The target was UDP-2,3-diacylglucosamine diphosphatase LpxI from Alphaproteobacteria.

Target sequence: MAEKIGLLAGRGDLPKRIIDQCVKEGRPFHIIAFKDQTDPELVKNHPHTWVRLGAAGKTIAILKEQQALTLLMAGRIQRPSMLSIRPDTWGLKFLAKTGAGAFGDDGLLSHIIDALEKEGFKVIGAHDILDDLLAPAGILGTVEPDLQAQQDMEKGIKIAHEIGALDIGQAVVIQAGLVLAVEAIEGTDKMLERCKFVAREGLGGVLIKAKKPKQEKRADLPTIGIDTVENVKSAGLRGIAVEANGSIIVDRDRVIDRANELGLFVVGLKP

Starting nanobody (numbered sequentially, not by an antibody scheme): QVQLQESGGGLVQAGGSLRLSCAASGNTNGYGRVGWYRQAPGKEREFVAAIDFLGVTKYADSVKGRFTISRDNAKNTVYLQMNSLKPEDTAVYYCASGNGRYWGQGTQVTVSS

This is the structural model for those sequences.
């Protein structure tokens, strides 16, 4: 018997993949959709409740009423300013208890998960529902990185980890030893868009995306999908490297097939 | 552009061991994955083992637990340690790189019963 899933749904393709898997399996679920975050088209034909982002107590009450006690947090949340969140009573107690008013994304998610578990929920990750979600180690497609790309990956994973430790971002683009771009608040897609304006002549650069050292595996792993592959090609890059067993590849077979078609390598790097 | 040279083949008794080497030279850009394949008389060439530049290995089921692939990146050389050899392991062994784009000339391994 499958446990009923409470899906806390943000933006992006991952919530859709989870919903589709639940429907395919006949698994019961209820979606918590966040105002100004969750795509209405994602939820309109499925059981859901709309809440504002700061309504944590209401969210918990709805999930308990629905008996959706296995929680999965998926998709991106565009974090509003702390002044605009307007936490409810539960949220205010959470902030007071944790002292969490000035922490980064990694710390906030870990404290939220801990608080949800103390409310009696079981928090799982997307990889617990979706088979083969985490990138394996090694060359994943038929295109192989040359020696320069291998060196760029080694440099890039170190830089991505350092930037992640500072909670700045989790992706970089390296071309022939030169850092072309570092991801910050704009995200990977916007970083890739600007790379075509700073790229040097020669073989294209490599996108390296890694898990932040303090990143919560159950809720916030670096992710690539089919759009990433298309954007990497459009930016003139020649390949993608992600941290193995710490990064998500959404629809992996399709991603790898498309990368092969476009002549791009995809590599899972050991941390 | 990549040149591959196998060595280490020979005649060995069943239960014995051999170590094959695959040395790469020339333009080694794109030397990301090296595989060993073998072809017995009258049979199709079959996959044996592979290793990539990260050290990730793959093995055919018929050789798991008996063969070990490794690489020395400083020497651009890949090794196949073959233990507990059986007569059915008799074949010409080839190393290949570039997803089958580059092949060595092969080295004969003969396992007598």
């Amino acid at each position: 018997m499958a446990e009923k899933i409470g899906l806390l749904a943000g933006r992006g393709d991952l919530p859709k993949r989870i919903i589709d898997q639940c429907v395919k399996e006949g698994r019961p679920f209820h979606i918590i959709a966040f105002k100004d975050q969750t795509d209405p088209e994602l939820v309109k034909n499925h059981p859901h409740t709309w809440v504002r982002l700061g309504a944590a107590g209401k969210t918990i009450a709805i999930l308990k009423e629905q008996q959706a006690l296995t929680l999965l947090m998926a998709g991106r949340i565009q974090r509003p300013s702390m002044l605009s969140i307007r936490p409810d009573t539960w949220g205010l107690k959470f902030l007071a208890k944790t002292g969490a008013g000035a922490f980064g994304d990694d710390g906030l998610l870990s404290h939220i998960i801990d608080a949800l578990e103390k409310e009696g929920f079981k928090v799982i990750g997307a990889h617990d529902i979706l088979d083969d979600l985490l990138a394996p180690a090694g060359i994943l497609g038929t295109v192989e990185p040359d020696l320069q790309a291998q060196q760029d990956m080694e440099k890039g994973i170190k830089i991505a980890h350092e930037i992640g430790a500072l909670d700045i971002g989790q992706a970089v683009v390296i071309q022939a030893g030169l850092v072309l771009a570092v991801e910050a608040i704009e995200g990977t897609d916007k970083m890739l868009e600007r790379c075509k304006f700073v790229a040097r002549e020669g073989l294209g650069g490599v996108l390296i995306k890694a898990k932040k050292p303090k990143q919560e595996k159950r809720a916030d792993l670096p992710t690539i999908g089919i759009d990433t592959v298309e954007n990497v090609k459009s930016a003139g890059l020649r390949g993608i490297a992600v941290e193995a067993n710490g990064s998500i590849i959404v629809d992996r077979d399709r991603v790898i097939d498309r990368a092969n078609e476009l002549g791009l390598f995809v590599v899972g790097l050991k941390p | 552009q990549v040149q591959l040279q196998e060595s280490g083949g020979g005649l060995v008794q069943a239960g014995g061991s051999l170590r094959l080497s695959c040395a790469a030279s020339g333009n080694t850009n794109g030397y990301g994955r090296v595989g060993w394949y073998r072809q017995a008389p009258g049979k199709e060439r079959e996959f044996v083992a592979a290793i990539d530049f990260l050290g990730v290995t793959k093995y055919a089921d018929s050789v798991k637990g008996r063969f070990t692939i490794s690489r020395d990146n400083a020497k651009n050389t890949v090794y196949l340690q073959m233990n507990s050899l059986k007569p059915e392991d008799t074949a010409v062994y080839y190393c290949a790189s570039g997803n089958g784009r580059y092949w060595g000339q092969g080295t004969q391994v003969t396992v007598s019963s």

All structures and effects on binding were computed rather than measured, and may be mistaken.

## Step 1: D52W and F53H

The paired CDR2 swaps D52W and F53H ranked far lower than the starting design, which remained the incumbent. The binder's Asp52 had rested against target Ile139 and hydrogen-bonded to its backbone, while Phe53 had lain across target Ile139, Pro145, Gln150 and Val267. The variant could not be placed with confidence. Tryptophan is much bulkier than aspartate and lacks its acceptor oxygens, and histidine is more polar than phenylalanine, so either swap could have been responsible.

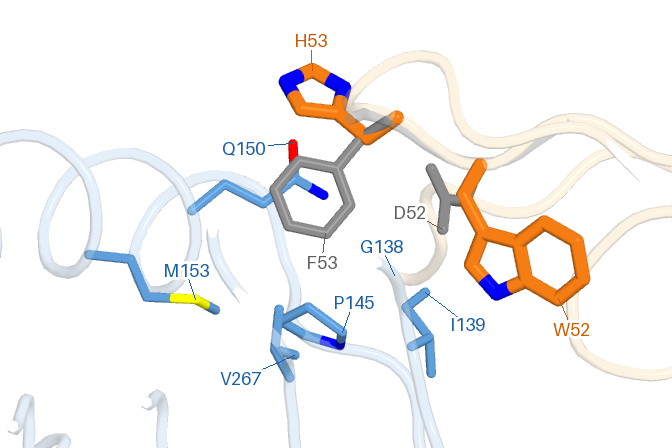
D52W and F53H overlaid on the earlier pose near target Ile139, Pro145, Gln150 and Val267, with old side chains gray, new ones orange and target residues blue. Only one of the repeated predictions is pictured each time, with dashes for its possible hydrogen bonds; some don't hold up in repeat predictions, and the text doesn't count them.

## Step 2: N29D

N29D, in CDR1, came out ahead in the prediction and was carried forward. Asn29 had grazed target Asp146 and Leu147, whereas Asp29 grazed only Leu147. Elsewhere, the backbone of binder Gly32 lost a hydrogen bond to target Glu144. The contacts did not explain the gain.

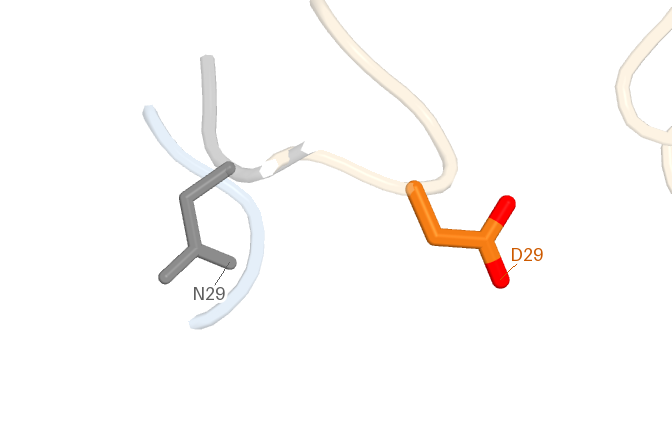
N29D, with the old binder overlaid on the new pose and no target residue near enough to show.

## Step 3: N99G

The CDR3 swap N99G ranked about level with the incumbent and was not kept. Asn99 had hydrogen-bonded to target Glu144 through its own backbone, and Gly99 did the same. Such a bond needs no side chain, which probably made the asparagine dispensable.

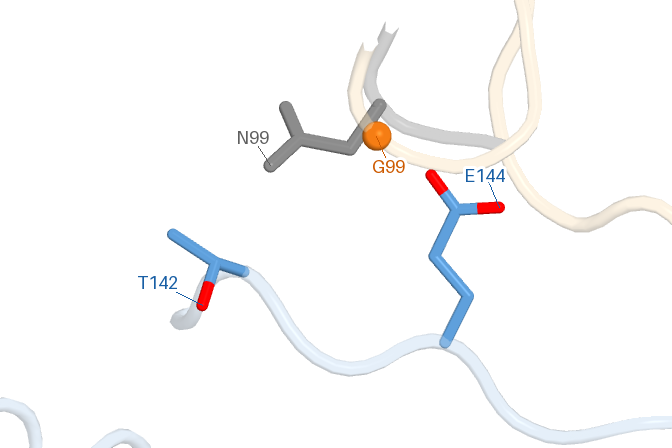
N99G beside target Thr142 and Glu144.

## Step 4: F53S

With F53S alone, the design fell far behind in the prediction, and Phe53 stayed. Its ring had covered target Ile139, Pro145 and Gln150, and the serine variant had no reliable pose. A small hydroxyl side chain cannot bury this largely nonpolar patch. Together with step 1, the result suggested a need for a large hydrophobic group here.

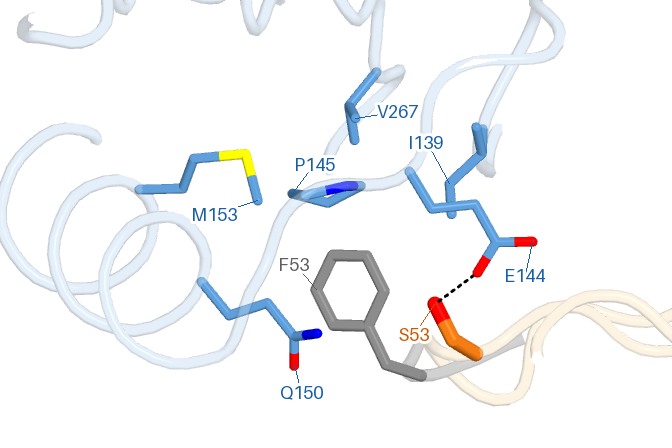
F53S among target Ile139, Glu144, Pro145, Gln150, Met153 and Val267.

## Step 5: R33K and G98D

Combining R33K in CDR1 with G98D in CDR3 gave a design that ranked far lower, and both were dropped. Binder Arg33 had leaned on target Ile139, hydrogen-bonded to the backbones of Ile139 and Gly141, and used its own backbone to bond to Glu144. Gly98 had only brushed Glu144. No dependable arrangement emerged for the variant. Lysine keeps the charge but lacks the flat guanidinium group that can reach several backbone oxygens, while Asp98 may have been repelled by Glu144. The two effects could not be separated.

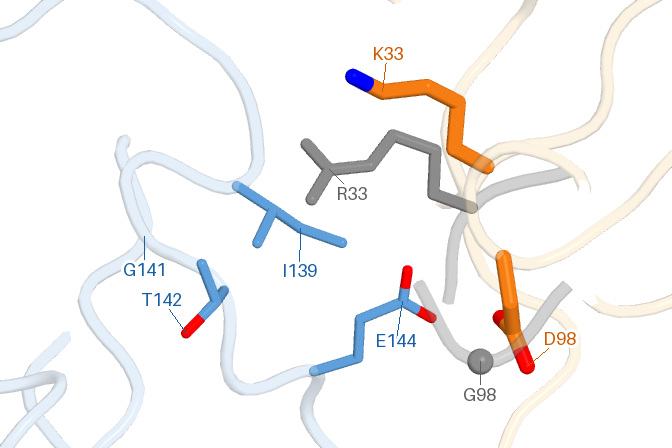
R33K and G98D near target Ile139, Gly141, Thr142 and Glu144.

## Step 6: Y31L

Y31L, in CDR1, ranked higher and joined N29D in the incumbent. Tyrosine and leucine alike made only glancing contact with Gln150, on a target helix. The smaller side chain may have suited the CDR1 loop better, but no new contact accounted for the improvement.

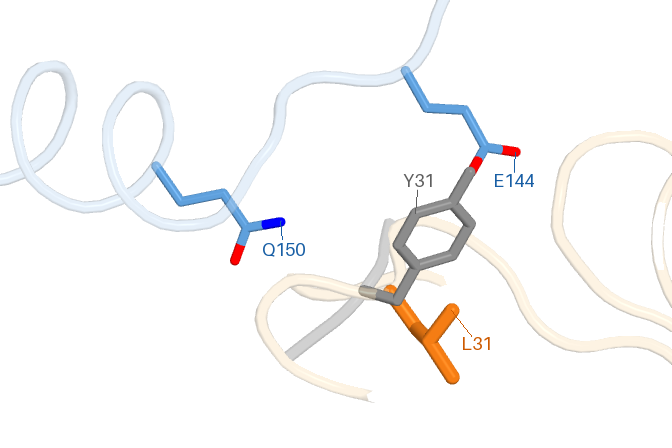
Y31L near target Glu144 and Gln150.

## Step 7: V56Y and G98E

V56Y in CDR2, together with G98E, came out far behind in the prediction and left the incumbent unchanged. Binder Val56 had sat against Ala137 and Gly138 in a target loop, with Gly98 just reaching Glu144. The variant's placement was uncertain. Tyrosine may have been too large for the spot valine occupied, or the new carboxylate may have been unwelcome near Glu144. An acid at position 98 had now appeared in two much weaker predictions, though never alone.

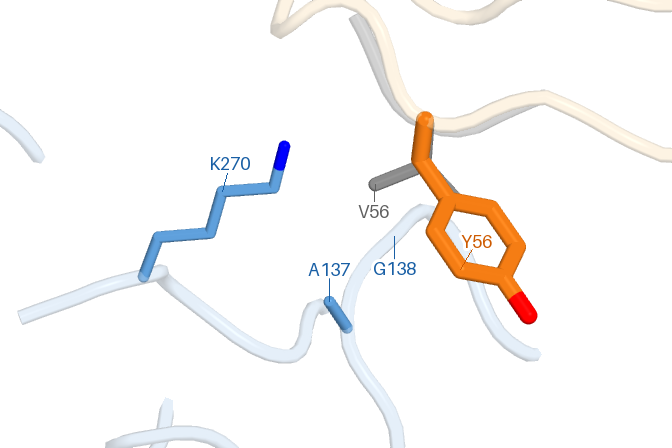
V56Y overlaid on the earlier pose, beside target Ala137, Gly138 and Lys270.

## Step 8: N99G

Tried on the incumbent that now carried Leu31, N99G again made no real difference to the ranking and was set aside. Here Asn99 had only skimmed target Thr142 and Glu144, while Gly99 formed a backbone hydrogen bond to Glu144. Regaining that bond brought no net benefit, suggesting that it was not decisive by itself.

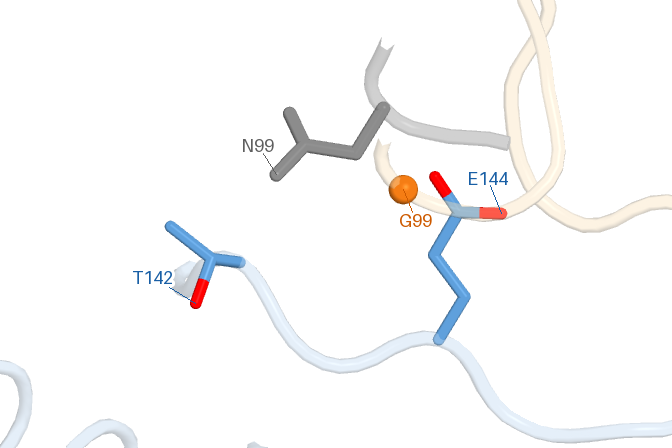
N99G with target Thr142 and Glu144.

## Step 9: R33Y

The single swap R33Y ranked far lower, so arginine was retained. In the incumbent, Arg33 lay along target Ile139 and hydrogen-bonded to the backbone of Gly141. With tyrosine, no convincing complex was modelled. A rigid phenol offers nonpolar surface but lacks arginine's flexible reach, charge and multiple donors. This step isolated the importance of position 33, and made R33K a plausible contributor in step 5.

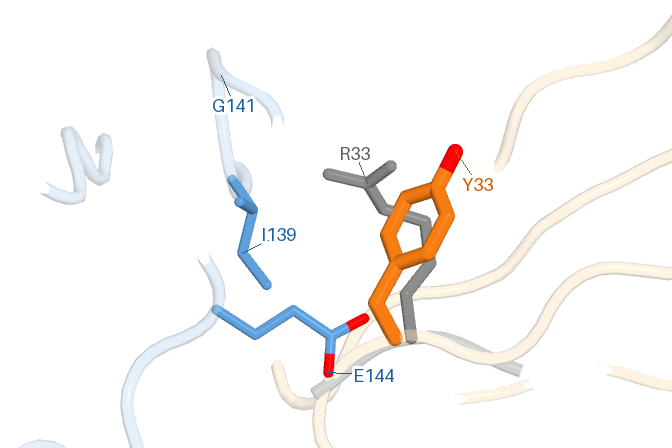
R33Y near target Ile139, Gly141 and Glu144.

## Step 10: G32R

G32R, in CDR1, put the design far behind in the prediction and was discarded. Binder Gly32 had made light contact with target Ile139, Glu144 and Gln150, and the arginine variant yielded no trustworthy pose. Although a positive charge might seem to suit Glu144, there was probably too little room among these residues for so long a side chain.

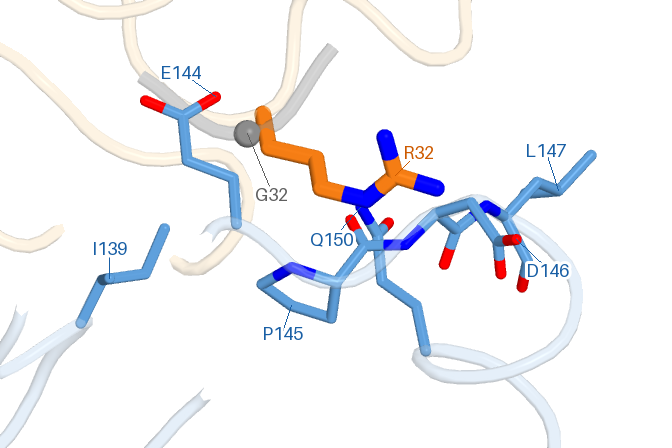
G32R overlaid on the earlier pose, among target Ile139, Glu144, Pro145, Leu147 and Gln150.

## Step 11: G30H

The CDR1 swap G30H ranked roughly the same as the incumbent and was not adopted. The backbone of Gly30 had hydrogen-bonded to target Gln150, whereas His30 merely brushed Glu144. Meanwhile, binder Asn99 gained a backbone hydrogen bond to Glu144, so the loss and gain may have offset each other.

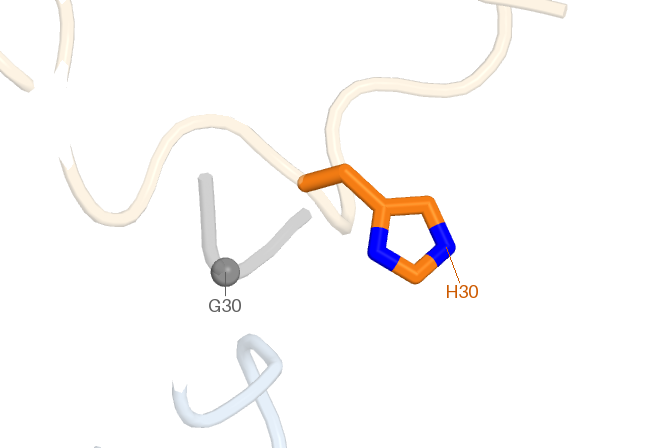
G30H, with the old binder overlaid on the new pose and no target residue within drawing range.

## Step 12: D29K

D29K came out neither ahead nor behind in the prediction, and Asp29 stayed. Both side chains rested on target Leu147. That a charge reversal was tolerated argued against negative charge as the reason for the gain in step 2.

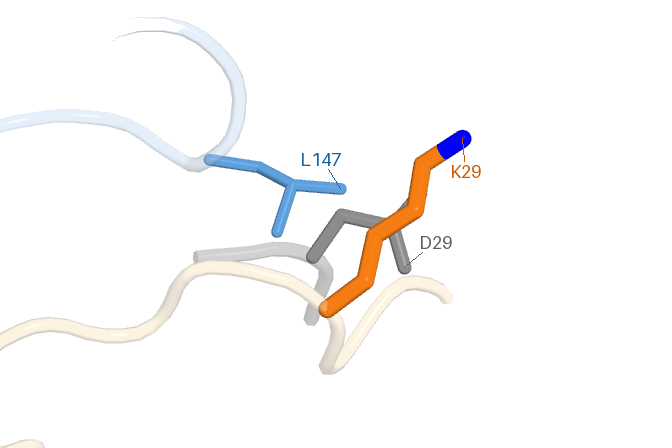
D29K beside target Leu147.

## Step 13: G32A and G55D

The pair G32A and G55D, in CDR1 and CDR2, ranked higher, and both entered the incumbent. Where Gly32 had only grazed the target, Ala32 fitted against Glu144 and Pro145, and binder Asn99 recovered its backbone hydrogen bond to Glu144. A methyl group may have filled a space too small for arginine. Asp55, like the glycine before it, made only marginal contact with target Lys270, although their opposite charges could have helped. Neither swap could be credited alone.

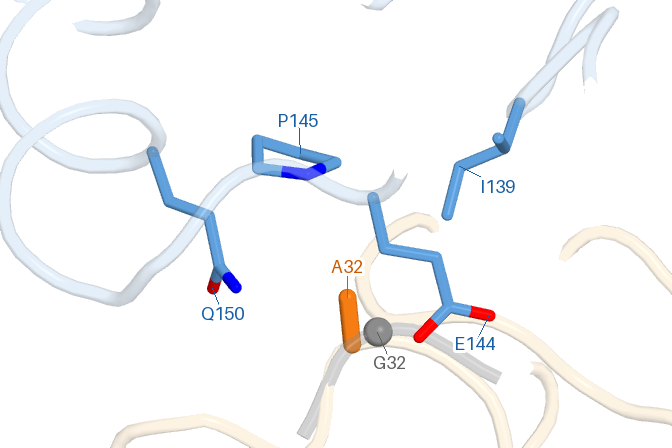
G32A among target Ile139, Glu144, Pro145 and Gln150.

## Step 14: G98H

G98H came out ahead in the prediction and was kept. Histidine, like glycine, scarcely reached target Glu144, but the neighboring binder residue Asn99 now settled against Thr142. The swap may have adjusted the CDR3 loop without the negative charge of Asp98 or Glu98, though the contacts offered only this indirect explanation.

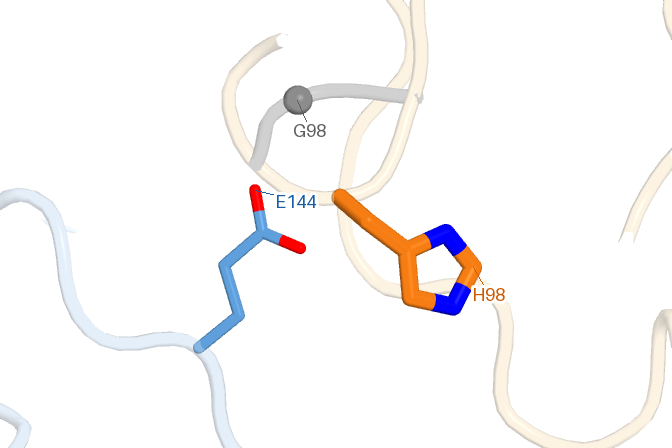
G98H beside target Glu144.

## The resulting design and the target's preferences

The best design carried N29D, Y31L, G32A, G55D and G98H. It ranked far higher than the start and had a confidently predicted interface.

Final sequence: QVQLQESGGGLVQAGGSLRLSCAASGNTDGLARVGWYRQAPGKEREFVAAIDFLDVTKYADSVKGRFTISRDNAKNTVYLQMNSLKPEDTAVYYCASHNGRYWGQGTQVTVSS

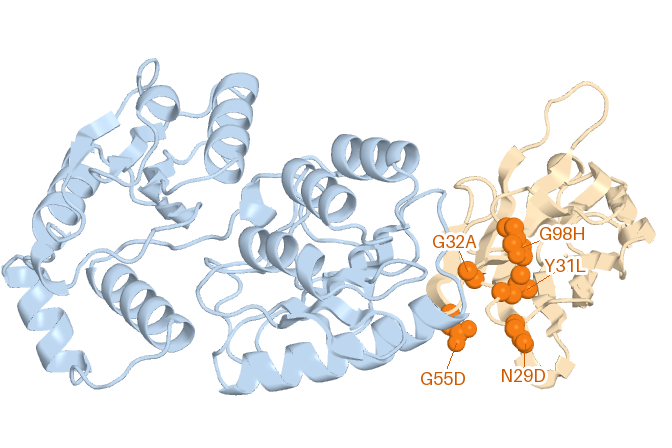
The whole final complex, with the target pale blue, the binder pale orange and side chains that differ from the start as orange spheres.

The predictions favored a binder built around the target loop from Ala137 to Pro145, especially Ile139 and Glu144. The clearest preferences were for arginine at binder position 33 and a large hydrophobic ring at 53. In the final model, Arg33 lay on Ile139, bonded to the Gly141 backbone and formed a salt bridge with Glu144, while Phe53 covered Ile139, Pro145, Gln150 and Val267.

Around them, binder Asp52 and Lys58 hydrogen-bonded to the Ile139 backbone, Val56 rested on Ala137 and Gly138, and Leu54 met Leu269. The backbones of binder residues 30, 54 and 99 bonded to Gln150, Lys270 and Glu144, respectively. Position 32 appeared to need a very small side chain, leucine at 31 and histidine at 98 were preferred, and positions 29, 30 and 99 tolerated the alternatives tried.

The predictions disfavored serine at 53, tyrosine at 33 and arginine at 32. Bulky aromatics at 52 or 56, histidine at 53, lysine at 33 and acids at 98 were also suspect, but each was tested only as part of a pair.